Student: The target is an IPT/TIG domain-containing protein from Streptomyces: MPMSPNRGPTAGGTLVTITGAYLAGTREVLFGSRPATHITQVSPTQVTAVSPAGNGVAGVTLITAAGVSNAAPFY

The starting binder is a nanobody: QVQLVESGGGLVQAGGSLRLSCAASGLTLSDYNTAWFRRAPGKEREFVAAISGIGGWTYYADSVKGRFTISRDHAKNTVSLQMNSLRPEDTAVYYCAARGPKYLFLVNLAEQYDYWGQGTRVTVSA

Co-folded model of the target and the binder:
Amino acid sequence: MPMSPNRGPTAGGTLVTITGAYLAGTREVLFGSRPATHITQVSPTQVTAVSPAGNGVAGVTLITAAGVSNAAPFY
Amino acid sequence: QVQLVESGGGLVQAGGSLRLSCAASGLTLSDYNTAWFRRAPGKEREFVAAISGIGGWTYYADSVKGRFTISRDHAKNTVSLQMNSLRPEDTAVYYCAARGPKYLFLVNLAEQYDYWGQGTRVTVSA
């Protein structure tokens, strides 16, 4: 599972752990178009971030110095 | 085993359109992250477009945004690339690539993809 948890309340504030390859240098974590906060580069393969407020299903993507990640759904 | 086969390439005049198709066997493309890359003569592979397995979110290189559309057909187990307003610089061999859904990865990095087709040639004449 690329992200845990994969759902949270509409008010935001859920700390999510994102697992992947080559995630070093993550500049932004986007829930759809809305930026997450408290982005922490735990390792080259793991990033944590706090979800923003929102509703519906959002595709979560990471913006890094080397490129853009595929999306994981956040419910 | 897993096989990806591209089709739909050919010769077209600038301003024209082509639709490329990637057919898969041995995997279900709607579960996979799929991308198109291209290689022009004398150049490195270049990212063109990707579609995520879960959710179907799409990504495009800046050079093709607004002109190319990636889509998939679950029933046919295919991913397609609709290429409109073609330019001579779009001339290349186009490759389909796929990676499973387990982890996030950078869609623009060719080395991140596990499976590759053999390519289909597109030539855009002036």

Where do they meet?

Tutor: With each chain numbered sequentially, not by an antibody scheme, the binder's CDR3 forms backbone hydrogen bonds to target Thr19, Ala21, Val68 and Asn70. CDR2 lies against target residues including Thr61, Ala71 and Pro73, while Asn33 in CDR1 reaches target Asn70. All structures and outcomes here are computed predictions, not measurements.

Student: What does Leu104Phe in CDR3 do?

Tutor: Predicted binding is improved, making this the running best. Leucine contacts target Pro2, Ile18 and Asn70. Phenylalanine keeps those contacts and the backbone bonds to target Thr19 and Ala21, and extends to Val60, Leu62 and Ala72. The ring probably fills this hydrophobic pocket more completely.

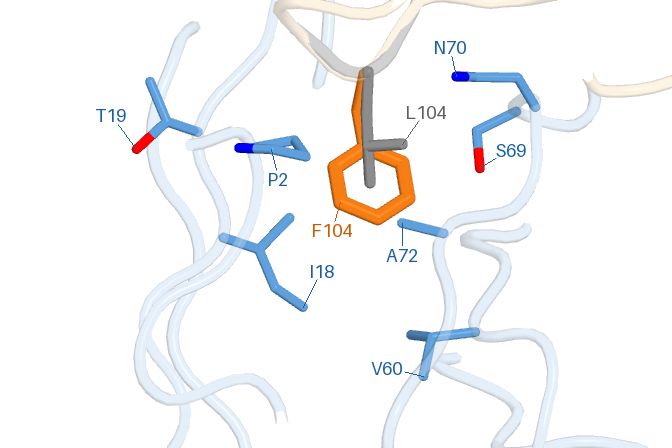
Leu104Phe, with the old side chain gray, the new one orange, and target residues including Pro2, Ile18 and Val60 blue. Here and below, any dashes link polar atoms that lie close in one sampled model; the description keeps to bonds found in a majority of the models.

Student: And Tyr59His in CDR2 with Leu106Asp in CDR3?

Tutor: Predicted binding is sharply reduced. In the running best, binder Tyr59 has no consistent contact, while Leu106 rests against target Ala66, Gly67 and Ser69. The variant has no reliable pose. A charge may suit that uncharged loop poorly, but neither swap is tested alone.

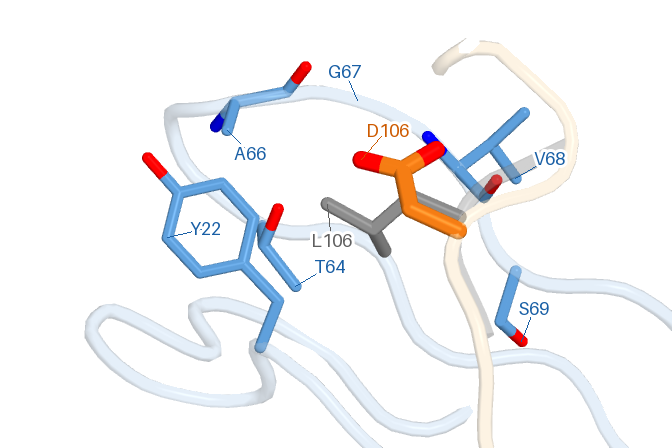
Leu106Asp, overlaid on the earlier pose beside target Ala66, Gly67 and Ser69.

Student: What about Leu106Pro?

Tutor: It is predicted to strengthen binding and joins Phe104 in the running best. Proline keeps target Ala66 and Gly67 and trades Ser69 for Tyr22, while the backbone of binder Tyr103 gains a hydrogen bond to target Asn70. A compact, rigid residue may steady CDR3 in its bound shape.

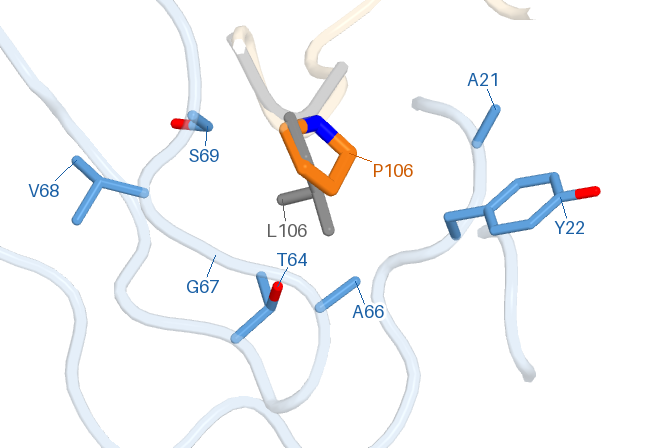
Leu106Pro near target Tyr22, Ala66 and Gly67.

Student: How does Leu109Trp in CDR3 fare?

Tutor: Predicted binding falls steeply. Leucine sits against target Tyr22, and with tryptophan the binder cannot be placed with confidence. The larger side chain may not fit there.

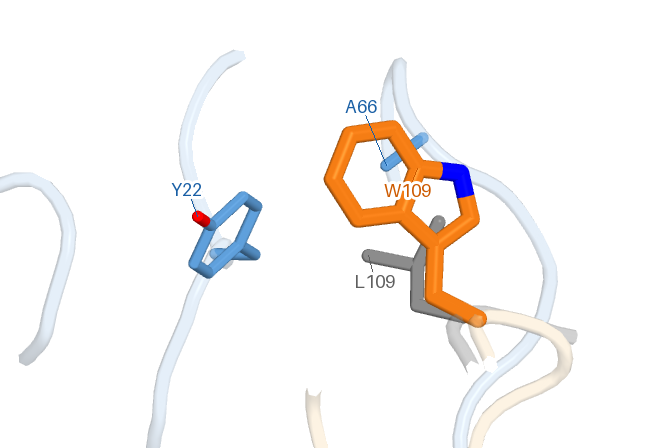
Leu109Trp, overlaid on the earlier pose near target Tyr22 and Ala66.

Student: What happens with Ser52Arg in CDR2?

Tutor: This swap is predicted to weaken binding greatly. Arginine keeps serine's contact with target Ala71 and adds a hydrogen bond to its backbone, but binder Trp57 loses target Pro73. The extra bulk may disturb its neighbours, costing more than the bond returns.

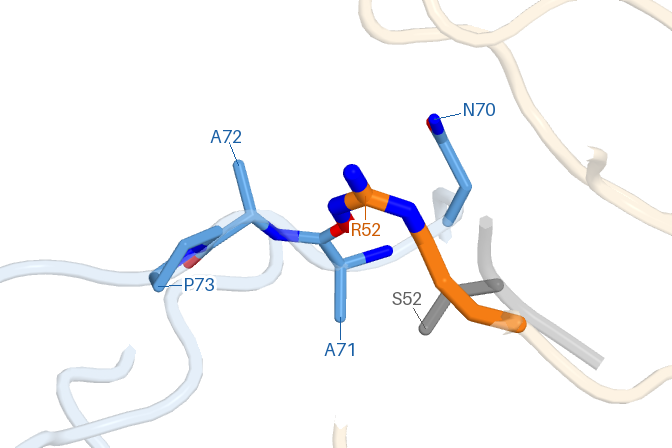
Ser52Arg beside target Asn70, Ala71 and Pro73.

Student: And Phe105Leu in CDR3?

Tutor: Predicted binding is greatly reduced. Phenylalanine lies against target Asn70 and hydrogen-bonds to it through the backbone, whereas leucine yields no dependable pose. Leucine has the same backbone groups, so the ring may be what holds them in position.

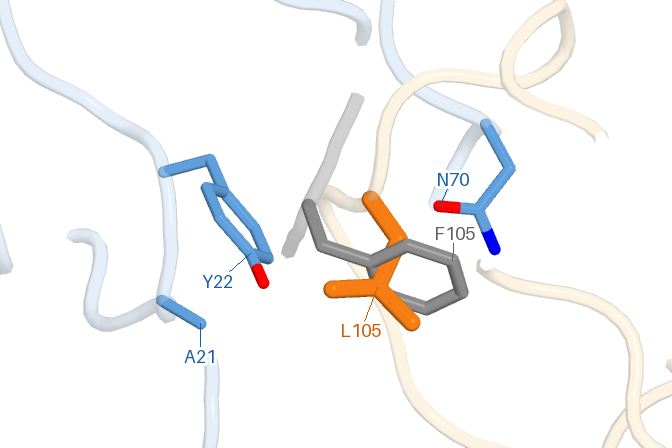
Phe105Leu with target Ala21, Tyr22 and Asn70.

Student: What does Pro106His do?

Tutor: It is predicted to weaken binding severely. Proline nestles against target Tyr22, Ala66 and Gly67, and the histidine variant has no trustworthy pose. Taken with the aspartate step, this suggests a preference for a nonpolar residue, ideally a compact one.

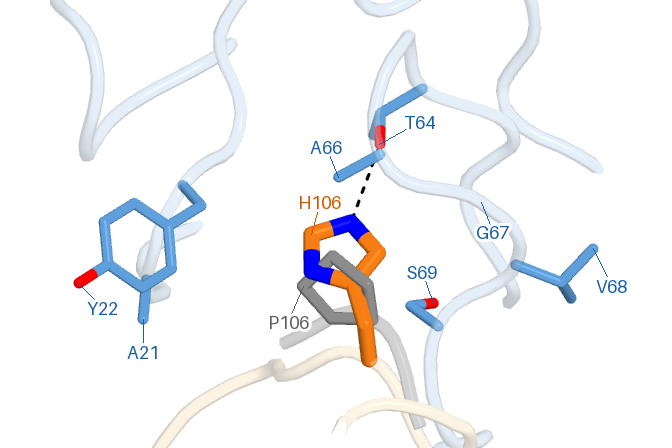
Pro106His facing target Tyr22, Ala66 and Gly67.

Student: How about Tyr103Phe with Phe104Trp, both in CDR3?

Tutor: Together they reduce predicted binding heavily. Binder Tyr103 contacts target Thr19 and Gly20, and binder Phe104 occupies the pocket. One swap removes a hydroxyl and the other enlarges a ring, but the resulting complex is too uncertain to show which matters.

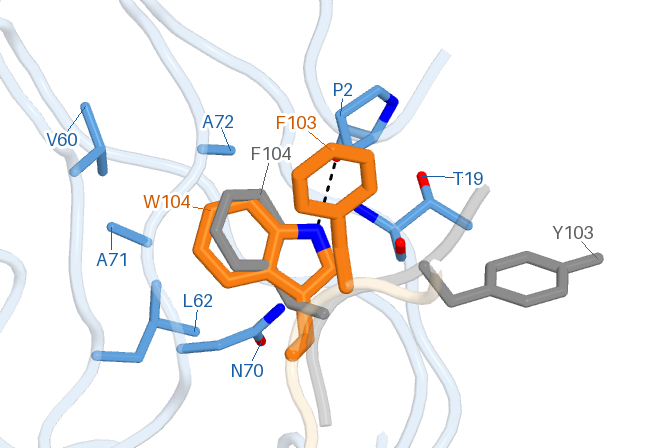
Tyr103Phe and Phe104Trp with target Pro2, Thr19, Val60 and Leu62.

Student: And Glu111Tyr, further along CDR3?

Tutor: Predicted binding is much reduced. Glutamate only grazes target Tyr22, while tyrosine settles against it. That looks like a gain, so the contacts do not explain the result.

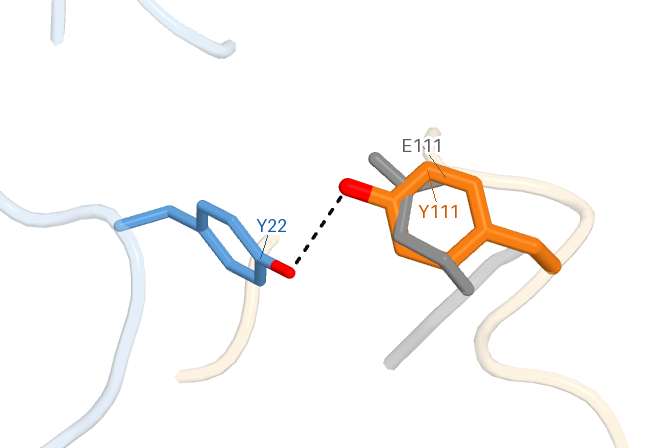
Glu111Tyr beside target Tyr22.

Student: What comes of Gly55Leu with Trp57Lys in CDR2?

Tutor: Predicted binding is improved, and both swaps enter the running best. Glycine has no consistent contact, and tryptophan covers target Ala58, Gly59, Ala71 and Pro73. Afterwards, leucine meets target Pro73, and lysine lies against target Thr61 and Ala71. Binder Tyr59 also shifts from target Thr61 and Asn70 to Ser69. Leucine plausibly takes over some of tryptophan's nonpolar packing, though neither swap can be credited alone.

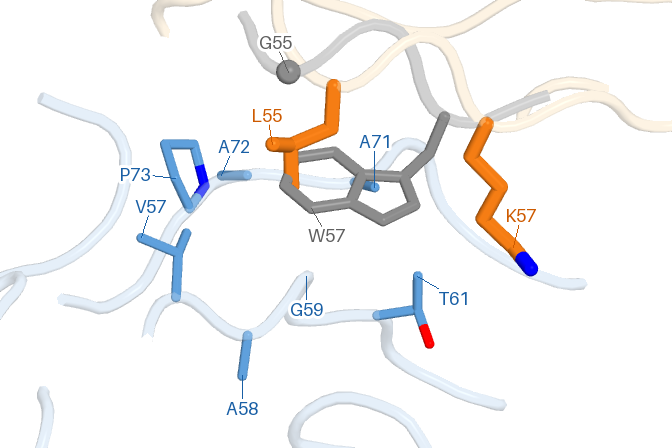
Gly55Leu and Trp57Lys with target Gly59, Thr61, Ala71 and Pro73.

Student: What about Ser52Ile?

Tutor: A large drop in predicted binding follows. In the running best, serine touches target Asn70 and hydrogen-bonds to the backbone of Ala71. Isoleucine touches both but loses the bond, and binder Ile54, Lys57 and Tyr59 all give up contacts. As with arginine, a bigger side chain seems to unsettle CDR2.

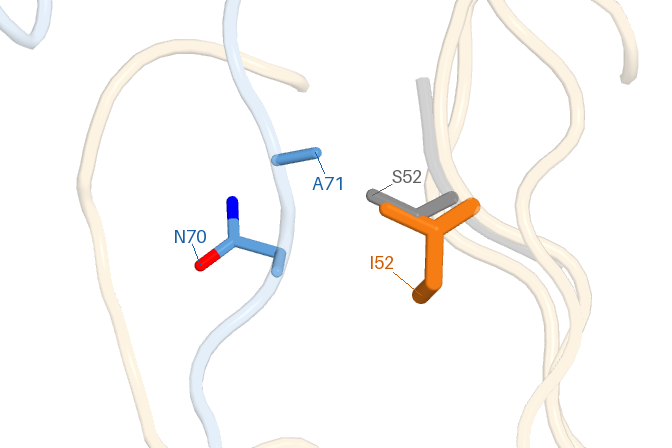
Ser52Ile next to target Asn70 and Ala71.

Student: And Asn33Ser in CDR1 with Phe105Gln?

Tutor: This step is predicted to weaken binding greatly. Both original residues press against target Asn70, and the variant has no reliable placement. Lost packing around that asparagine is a plausible cause, but the swaps cannot be separated.

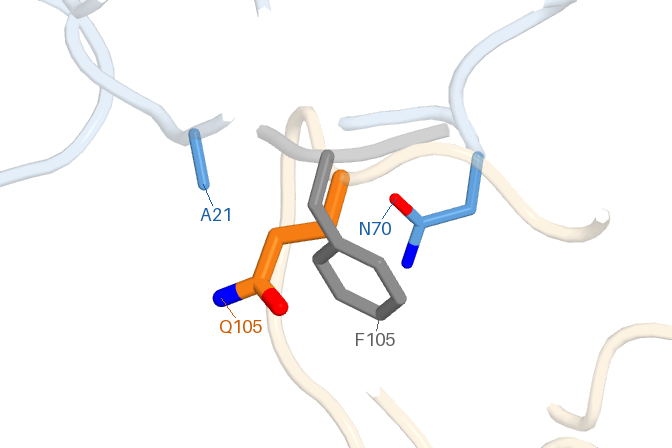
Phe105Gln near target Ala21 and Asn70.

Student: How does Phe105Asp fare?

Tutor: Predicted binding is sharply reduced. A short, charged side chain replaces the ring lying on target Asn70, and no convincing pose emerges. Since leucine also does poorly here, the ring's broad, flat shape probably matters beyond its hydrophobicity.

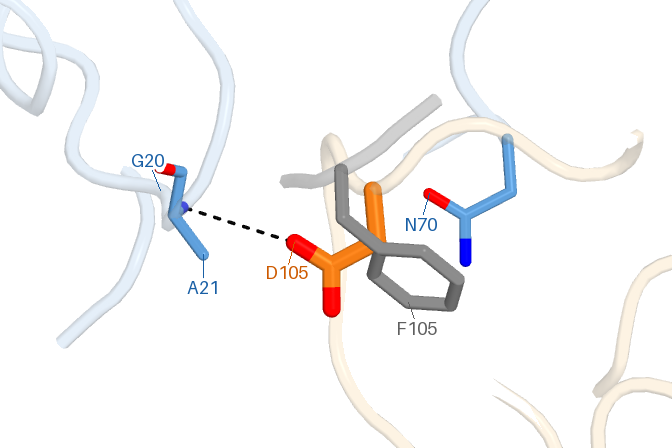
Phe105Asp with target Gly20, Ala21 and Asn70.

Student: What about Asn108Thr with Gln112Ala in CDR3?

Tutor: Predicted binding is essentially unchanged, so the running best stays. Asparagine's hydrogen bond to the backbone of target Ala66 gives way to a faint touch from threonine, while alanine keeps glutamine's contact with target Tyr22. Gains elsewhere, such as binder Leu55 meeting target Ala72, may compensate, or these side chains may contribute little.

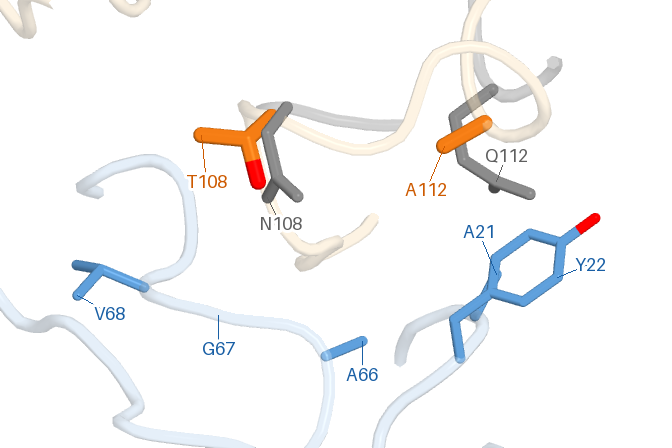
Asn108Thr and Gln112Ala near target Tyr22, Ala66 and Val68.

Student: What does Phe104Trp do on its own?

Tutor: It is predicted to weaken binding by a wide margin. Tryptophan keeps most of phenylalanine's contacts, adds target Met3 and hydrogen-bonds to the backbone of target Val60, but no longer touches Asn70. It may be too large to sit comfortably in the pocket.

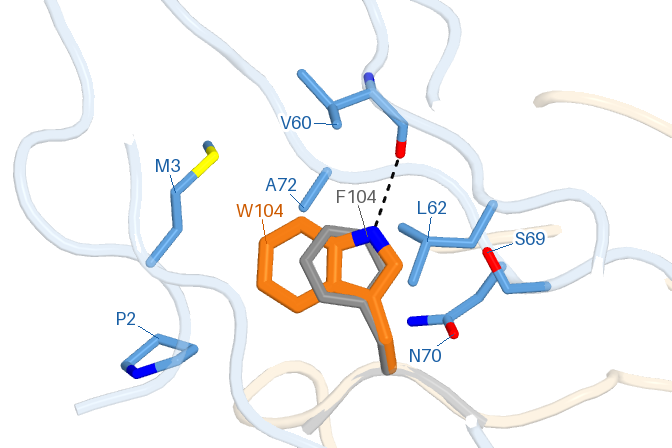
Phe104Trp among target Pro2, Met3, Val60 and Leu62.

Student: And Phe104Thr?

Tutor: Predicted binding is greatly reduced. Phenylalanine reaches target Ile18, Val60 and Leu62, whereas the threonine variant cannot be positioned reliably. A small, polar side chain would probably leave the pocket unfilled.

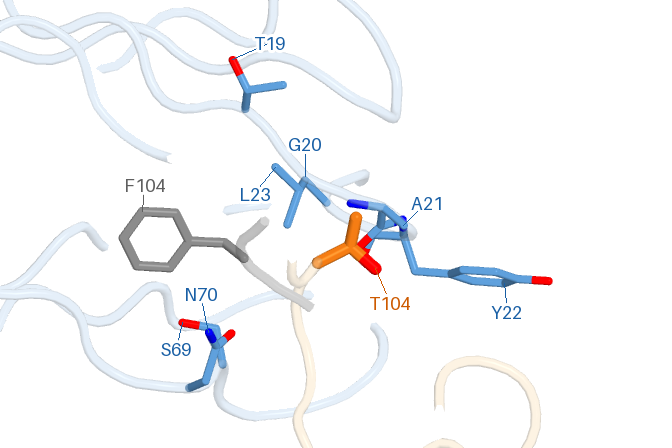
Phe104Thr, overlaid on the earlier pose near target Thr19, Ala21 and Asn70.

Student: Which design ranks highest overall?

Tutor: The one carrying Gly55Leu, Trp57Lys, Leu104Phe and Leu106Pro. Its predicted binding is greatly improved over the start, and its interface is modelled with confidence. Its sequence is: QVQLVESGGGLVQAGGSLRLSCAASGLTLSDYNTAWFRRAPGKEREFVAAISGILGKTYYADSVKGRFTISRDHAKNTVSLQMNSLRPEDTAVYYCAARGPKYFFPVNLAEQYDYWGQGTRVTVSA

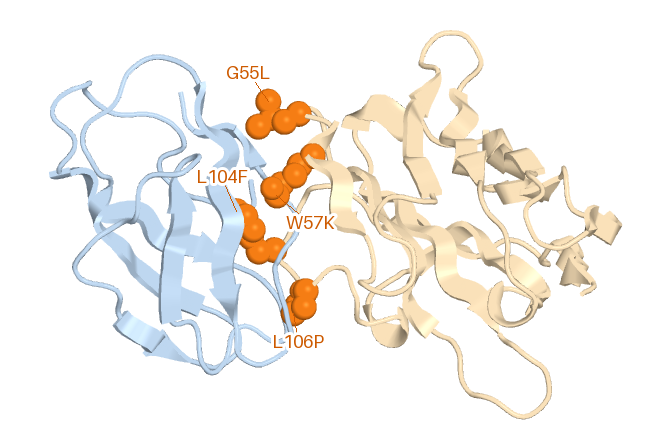
The final complex, with the target pale blue, the binder pale orange, and side chains that differ from the start as orange spheres.

Student: So what does this target want from a binder?

Tutor: The predictions favor a CDR3 whose backbone pairs with target Thr19, Ala21, Val68 and Asn70. On that loop, they favor phenylalanine at 104 to fill the hydrophobic pocket, phenylalanine at 105 against target Asn70, and proline at 106 beside target Tyr22, Ala66 and Gly67. In CDR2, they favor a small serine at 52, with Leu55 and Lys57 as a pair covering target Pro73, Thr61 and Ala71. Binder positions 108 and 112 look more tolerant.

They disfavor tryptophan or threonine at binder position 104, losing the ring at 105, and histidine or possibly aspartate at 106. They also disfavor added bulk at 52, tryptophan at 109 and tyrosine at 111. In these models, a side chain that fits its space appears to count for more than an extra contact or hydrogen bond.